# Mutating a minibinder against a Bacteroidota DUF4377 protein

The starting design is a 64-residue minibinder that lays its first strand alongside a strand of the target, a DUF4377 domain-containing protein from Bacteroidota.

Target: MKNVLFLIIFFLITNFSAQKPVLHDLKDPKMHAGCYIHGKNNPVANLSEDEGALFNLNGKDEIFPSIKGTKEYPEAFGNKTYKIYIRETKSVKDGESCIENKVYSIKIIYKKKAYLYSKKGMCGC

Starting binder: MEFIFEVDKGTIYVTIDGVRRLFAALSLEELEEYEAFAEEFGHPSKRVEKEHRRLLAEKRRAAA

A model of the two together, with the target as the first chain:
């Protein structure tokens, strides 16, 4: 009886914890031609390679300037608080259209922690 | 089902439907569910991919 109770408590403790992701849906996703990373109700990102990228980290839409990427994540954006690393892992052209369906690996560095996402997206005209 | 990962001080955590857990604490069945997700969405990093393969092998061996 005691051992079963300990196992139940241990199982509950190991399953307890909800953590909000750093990466949130954009509040005001701009509807422009370009590349987007899909979210739940809105895109999580609007990637504008020449000017930086729009992300919502911690509840506010913000443009993050381009920074130097890495071998694993060729595209990167950031400021003093966040570093955002993007890798396109899959790209499939949508038939005859200018739309490309994408899969992205996303690494966000915040307060010495890495938050890692796999998400679909698209690029279009 | 979505899998969101966090790496903190060398420890990998995964959030599944809002519940944060140690990646190493997932059952064999849960690691196989992640494998199916990763076939469609890819792994979010090479580190997560390597650790998934290690954990899957370890849990299969322990179940044998």
């Amino acid at each position: 009886m005691k051992n079963v109770l300990f196992l139940i408590i241990f199982f509950l403790i190991t399953n307890f914890s909800a953590q909000k992701p750093v990466l949130h849906d954009l509040k005001d996703p701009k509807m422009h031609a370009g590349c987007y990373i899909h979210g739940k109700n809105n895109p999580v990102a609007n990637l504008s390679e020449d000017e930086g990228a729009l992300f919502n980290l911690n509840g506010k839409d913000e443009i993050f300037p381009s920074i130097k990427g890495t071998k694993e994540y060729p595209e990167a954006f950031g400021n003093k608080t966040y570093k955002i690393y993007i890798r396109e892992t899959k790209s499939v052209k949508d038939g005859e259209s200018c739309i490309e369906n994408k899969v992205y690996s996303i690494k966000i560095i915040y307060k010495k922690k890495a938050y890692l996402y796999s998400k679909k997206g698209m690029c279009g005209c | 089902m979505e899998f969101i990962f966090e790496v903190d001080k060398g420890t990998i955590y995964v959030t599944i439907d809002g519940v944060r857990r140690l990646f190493a604490a997932l059952s064999l069945e849960e690691l196989e569910e992640y494998e199916a997700f990763a076939e469609e969405f890819g792994h979010p990093s090479k580190r997560v991919e390597k650790e998934h393969r290690r954990l899957l092998a370890e849990k299969r061996r322990a179940a044998a």

Binder Phe5 and Val7 make backbone hydrogen bonds with target Leu116 and Ala114, while binder Glu6 and Asp8 form salt bridges with target Lys113. The end of the binder's first helix rests on target Lys120, and the following loop runs across the sheet toward target Glu72 and Tyr73.

All structures and binding effects here come from computation, not experiment. Each mutant is built on, and compared with, the incumbent, the best design so far. Residues are the binder's unless marked as the target's.

## 1. Phe3Tyr + Phe37Tyr + Lys46Arg

With these mutations, the binder is predicted to bind more strongly, and all three carry forward. Tyr37's new hydroxyl allows a hydrogen bond to the backbone of target Ser118, where Phe37 only packed. Tyr3 grazes target Leu116. Arg46 keeps lysine's contacts with target Glu72, though it sits near positive target Arg87. The hydrogen bond may help, but no mutation is isolated.

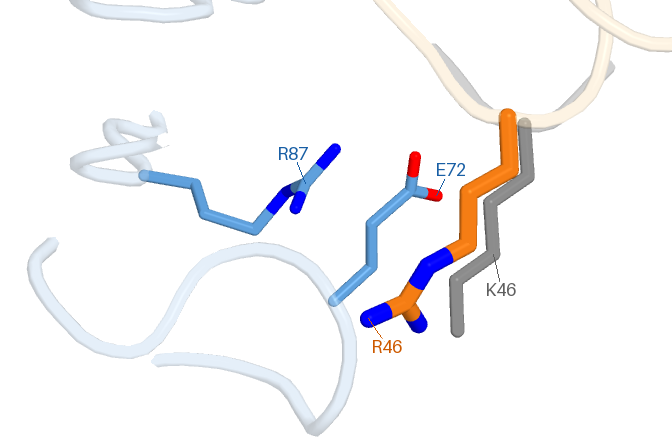
Lys46Arg beside target Glu72 and Arg87, with the old side chain gray, the new one orange and target residues blue. The close-ups each come from a single predicted structure, whose polar contacts are dashed; some don't hold up in repeat predictions, and the text doesn't count them.

## 2. Val7Ile + Ser45Phe + Arg60Lys

Predicted affinity falls sharply, and the model finds no reliable binding position. Val7 pairs with target Ala114, Ser45 nestles against target Leu116, and Arg60 has no steady contact. Extra bulk at 7 or 45 plausibly disturbs the fit.

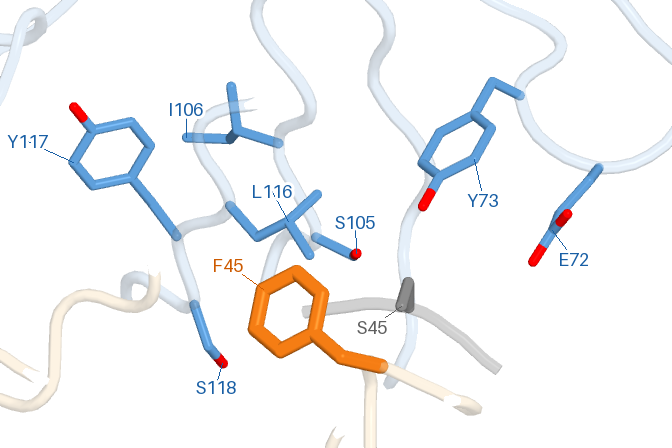
Ser45Phe among target residues including Glu72, Tyr73 and Leu116.

## 3. Glu2Asp + Thr15Val + Glu40Ala

This mutant is computed to bind about as strongly as the incumbent, which stays. Asp2 keeps the salt bridge to target Lys119, and position 15 remains out of contact. Ala40 gives up the bridge to target Lys120, and Glu6 loses its own to target Lys113. Those two look dispensable here, unless something compensates.

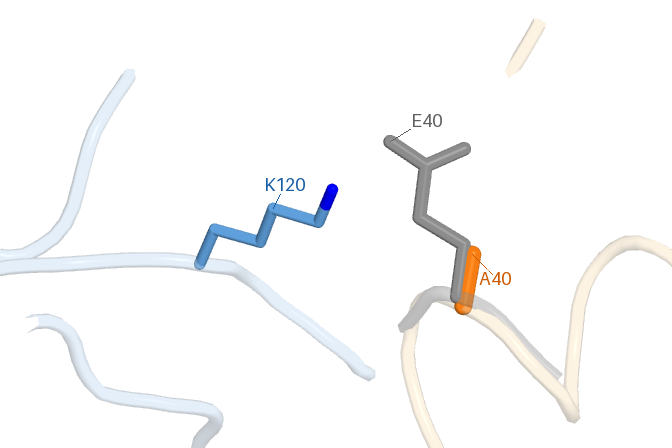
Glu40Ala next to target Lys120.

## 4. Glu6Arg + Glu39Ala + Arg46Met

This combination is likely a major setback for binding, and its docking is uncertain. Arg6 puts a positive charge where glutamate paired with target Lys113, and Met46 removes one beside target Glu72. Either could hurt. Glu39 only brushed target Lys90.

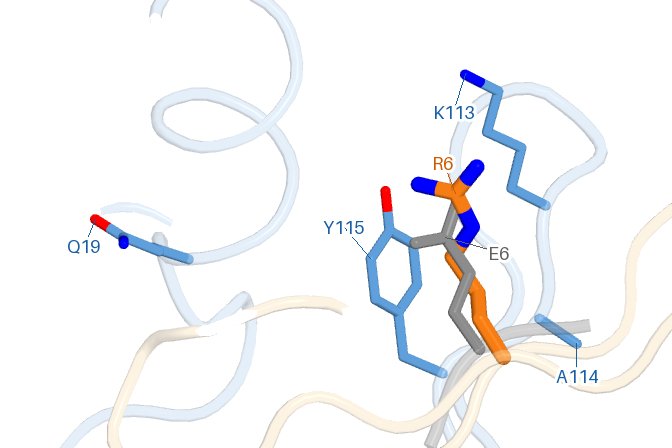
Glu6Arg with target Gln19, Lys113, Ala114 and Tyr115.

## 5. Phe5Trp + Val7Gln + Ser45His

Make these mutations and the binder is expected to bind far less strongly, with no dependable placement. Both strand-pairing residues change, and Phe5 and Ser45, which flank target Leu116, both grow. Crowding is a reasonable guess.

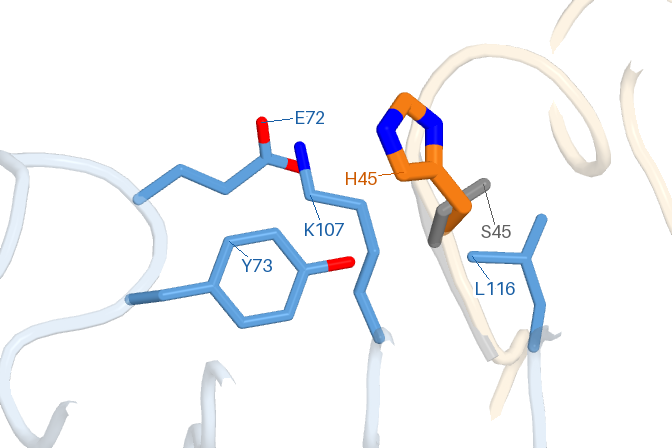
Ser45His near target Glu72, Tyr73, Lys107 and Leu116.

## 6. Asp8Trp + Phe41Gln + Ser45Met

Modelled affinity drops steeply, and no convincing complex forms. Trp8 cannot replace aspartate's salt bridge to target Lys113, and Gln41 removes the ring lying against target Lys120. Position 45 is enlarged again, but never alone, so its role stays unproven.

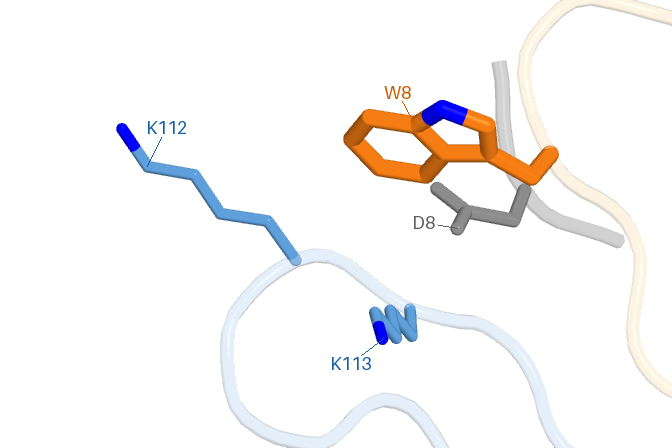
Asp8Trp, overlaid on the earlier design's pose, by target Lys112 and Lys113.

## 7. Tyr3Gly + Arg46Lys

The pair is predicted to bind much more weakly than the incumbent, without a settled position. Lys46 already reached target Glu72 in the starting design, so suspicion falls on Gly3. Tyr3 hardly touches the target, but glycine is a poor strand former and may loosen the binder's pairing edge.

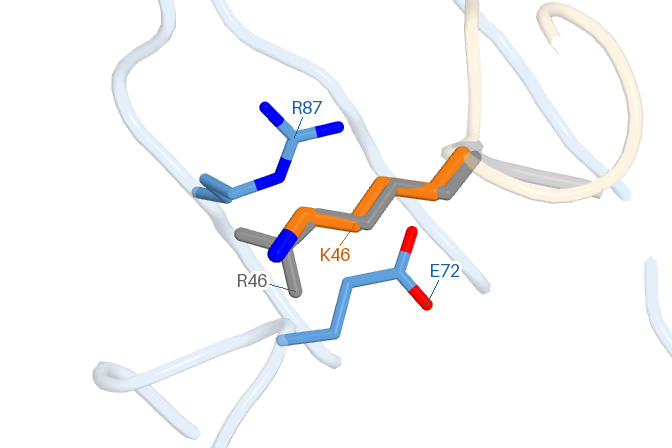
Arg46Lys beside target Glu72 and Arg87.

## 8. Pro44Ala + Arg46Glu + Arg47Glu

These mutations probably cost a great deal of binding, and the docking is unreliable. Pro44 packs against target Leu116 and Tyr117, and its backbone hydrogen bonds to target Tyr73. Alanine may relax that loop, while Glu46 would face like-charged target Glu72. Arg47 has no steady contact to lose.

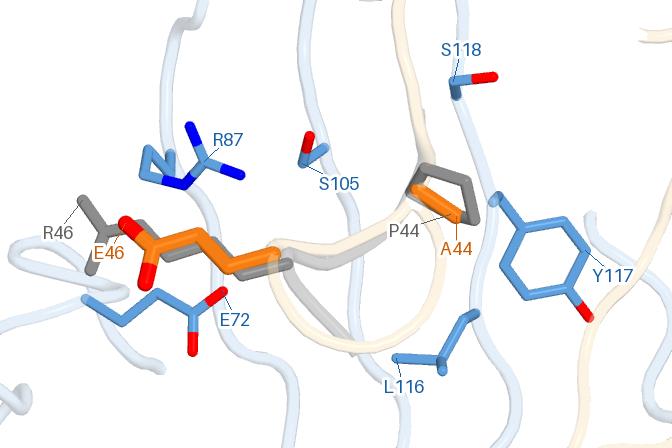
Pro44Ala and Arg46Glu with target Glu72, Arg87, Leu116 and Tyr117.

## 9. Glu2Asp + Pro44Ala

With these two mutations, the binder should bind far less strongly, by the prediction. Ala44 keeps proline's contacts, but Asp2 misses target Lys119. Further along, Val7 loses its pairing with target Ala114, Glu6 its bridge to target Lys113, and Asp8 its packing there. Since mutant 3 tolerated Asp2, I suspect proline's rigidity helps position the whole binder.

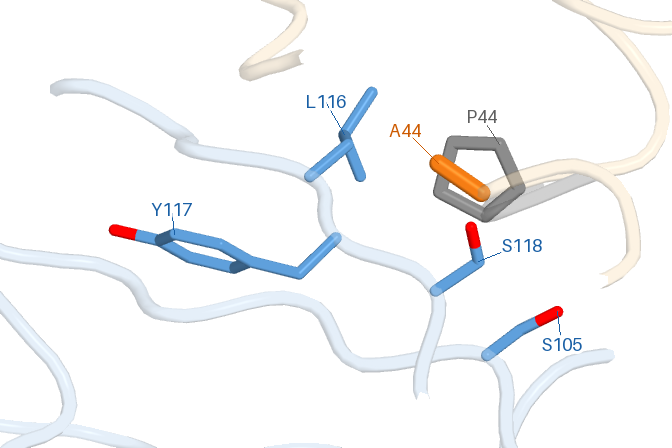
Pro44Ala against target Ser105, Leu116, Tyr117 and Ser118.

## 10. Pro44Glu + Arg46Asp

Computed affinity is much worse, and the binder's placement is unresolved. Glu44 brings a charge to proline's spot on target Leu116 and Tyr117, and Asp46 puts an acid by target Glu72. Both look poorly matched.

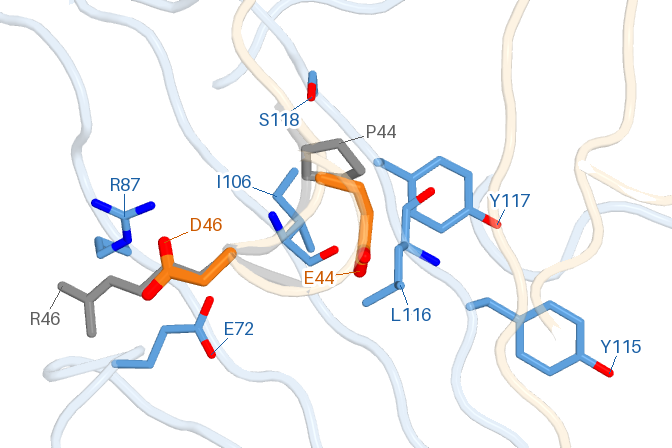
Pro44Glu and Arg46Asp, overlaid on the earlier design's pose, near target Glu72, Arg87, Leu116 and Tyr117.

## 11. Glu6Arg + Thr15Ser + Glu39Arg

This mutant is modelled as binding far more weakly than the incumbent. Arg6 still packs on target Tyr115, but the salt bridge to target Lys113 becomes a meeting of like charges. Val7's strand pairing and the packing of Asp8 and Ser45 disappear. Ser15 and Arg39 make no steady contact, so repulsion at 6 is the likeliest cause.

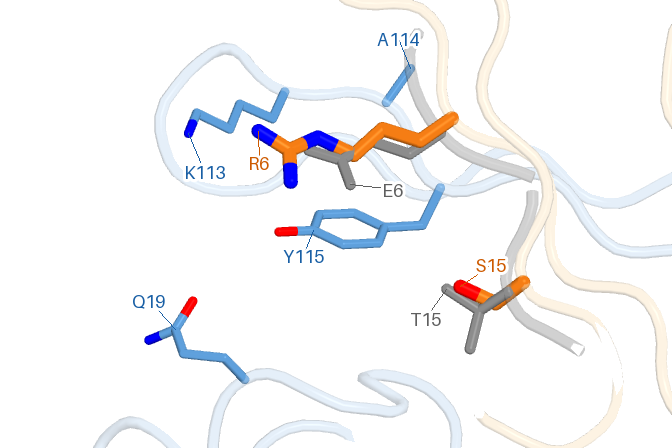
Glu6Arg and Thr15Ser, with target Gln19, Lys113, Ala114 and Tyr115.

## 12. Glu2Pro + Phe5His + Glu40Asp

Expect a large loss of binding from this set, which yields no trustworthy complex. Pro2 cannot form a salt bridge with target Lys119, and His5 offers target Leu116 a more polar ring. Asp40 seems the lesser suspect, given that mutant 3 tolerated alanine there.

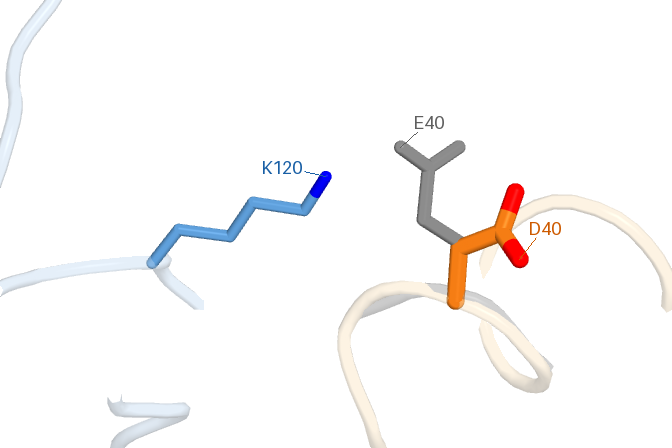
Glu40Asp, overlaid on the earlier design's pose, beside target Lys120.

## 13. Pro44Asn + Arg46Tyr

Mutated this way, the binder is predicted to hold on far less strongly, with no clear docking. Asn44 replaces the rigid ring on target Leu116 and Tyr117 with a flexible polar residue, and Tyr46 removes the positive charge by target Glu72. Their effects cannot be separated.

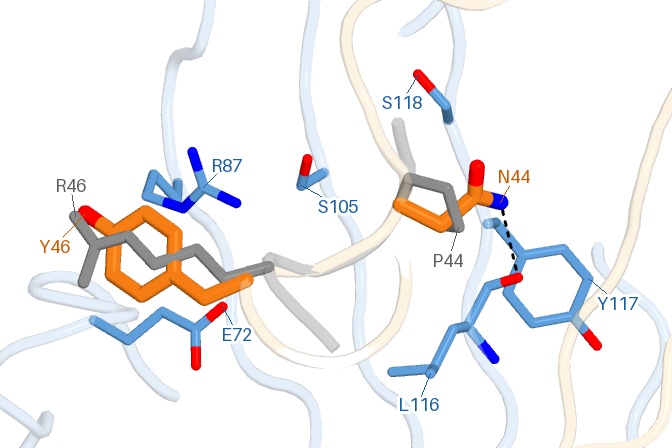
Pro44Asn and Arg46Tyr with target Glu72, Arg87, Leu116 and Tyr117.

## 14. Phe41Glu + Gly42Leu

Predicted affinity is greatly reduced, and the binding position is in doubt. Glu41 could in principle pair with target Lys120, but it sacrifices the aromatic packing. Gly42 hydrogen bonds through its backbone to target Ser118 just past the helix end, where leucine may not suit the turn.

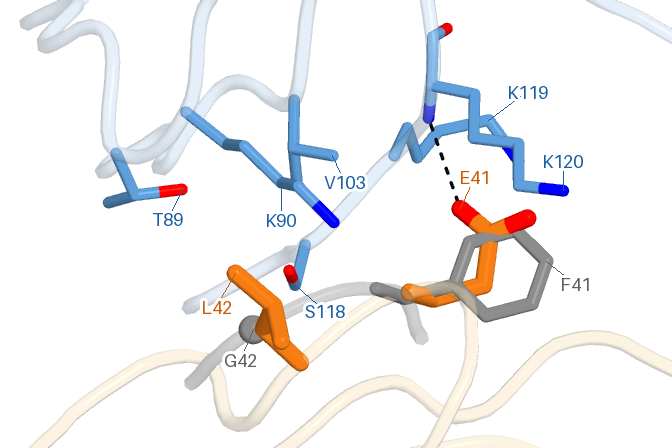
Phe41Glu and Gly42Leu near target Val103, Ser118 and Lys120.

## 15. His43Asp + Arg46Glu

In the model, this mutant binds much less strongly than the incumbent. Asp43 keeps the backbone hydrogen bond to target Ser105, and Glu46 keeps its contacts with target Glu72. Those two glutamates now sit close together, so repulsion probably contributes, though Asp43 may also cost something.

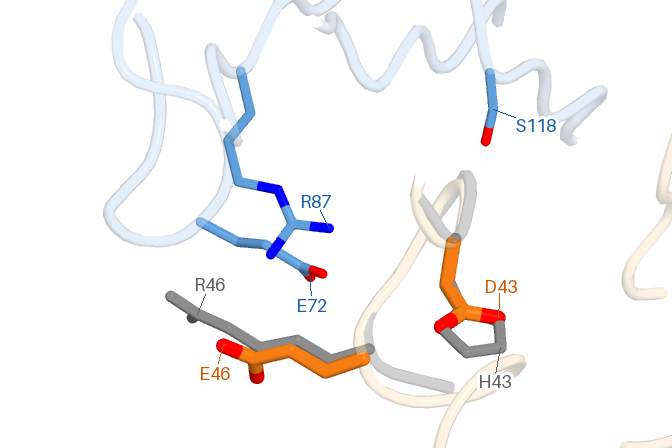
His43Asp and Arg46Glu with target Glu72, Arg87 and Ser118.

## 16. Ile4Thr + His43Phe

This pair is likely an improvement in binding, and it becomes the incumbent. Thr4 packs on target Tyr117 as isoleucine did, Phe43 retains the backbone bond to target Ser105, and Tyr37 actually loses its hydrogen bond to target Ser118. The contacts don't explain the gain, and neither mutation can claim it alone.

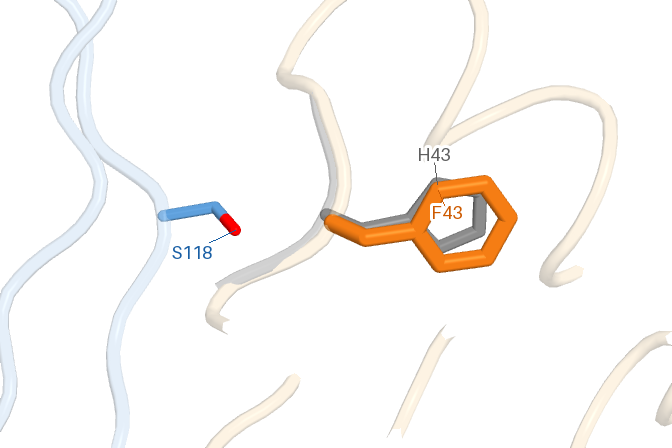
His43Phe near target Ser118.

## 17. Arg20Gln + Pro44Ala + Arg46Phe

Add these mutations and the binder is expected to bind less strongly. Gln20 drops a faint contact with target Gln19. Phe46 keeps the contacts with target Glu72 and packs on target Arg87 without a charge conflict. Ala44, however, only skims target Tyr73 and Leu116, so the looser loop may outweigh any benefit.

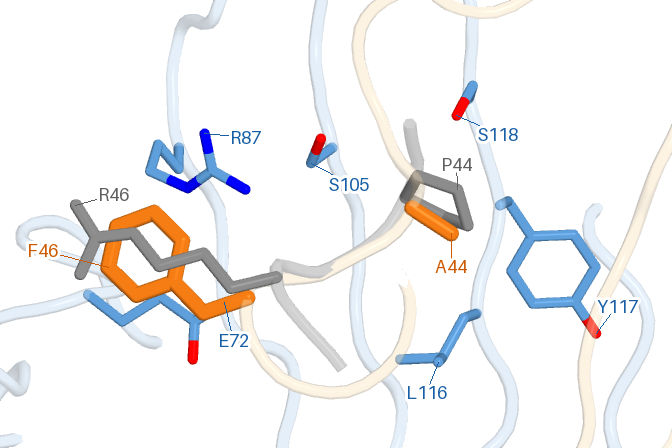
Pro44Ala and Arg46Phe with target Glu72, Arg87, Leu116 and Tyr117.

## 18. Glu39Lys + Phe41Ala

Computed affinity worsens markedly. Lys39 preserves the incumbent's backbone hydrogen bond to target Lys90. Ala41 no longer packs on target Lys120 and merely grazes its neighbors. Losing the ring is the likelier cause, although the charge reversal at 39 could contribute.

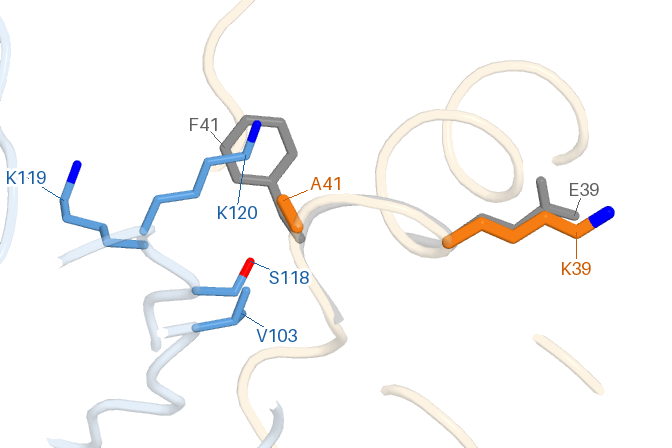
Phe41Ala and Glu39Lys, with target Val103, Ser118, Lys119 and Lys120.

## What this target wants

The best design is mutant 16, carrying Phe3Tyr + Ile4Thr + Phe37Tyr + His43Phe + Lys46Arg. It is predicted to bind far better than the start, with a confidently modelled interface.

Final binder: MEYTFEVDKGTIYVTIDGVRRLFAALSLEELEEYEAYAEEFGFPSRRVEKEHRRLLAEKRRAAA

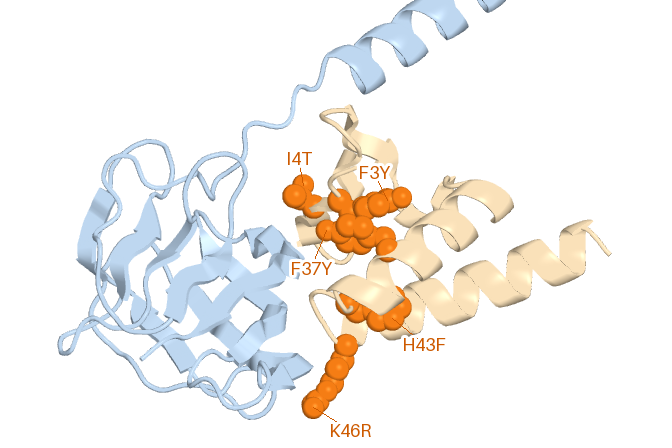
The final complex, with the target pale blue, the binder pale orange and side chains that differ from the start as orange spheres.

The predictions favor an intact edge strand, with Phe5 and Val7 pairing with target Leu116 and Ala114, and acids at 6 and 8 facing target Lys113. They favor an aromatic ring at 41 against target Lys120, followed by a loop with Gly42, rigid Pro44 and small Ser45. At 46, a long positive side chain suits target Glu72. Thr4 and Phe43 are favored as a pair, while the salt bridge from 40 looks negotiable.

Avoid glycine at 3, a positive charge at 6, acids at 46, bulk at 45, and replacing Phe41 or Pro44. Every mutant combines mutations, so these preferences remain inferences.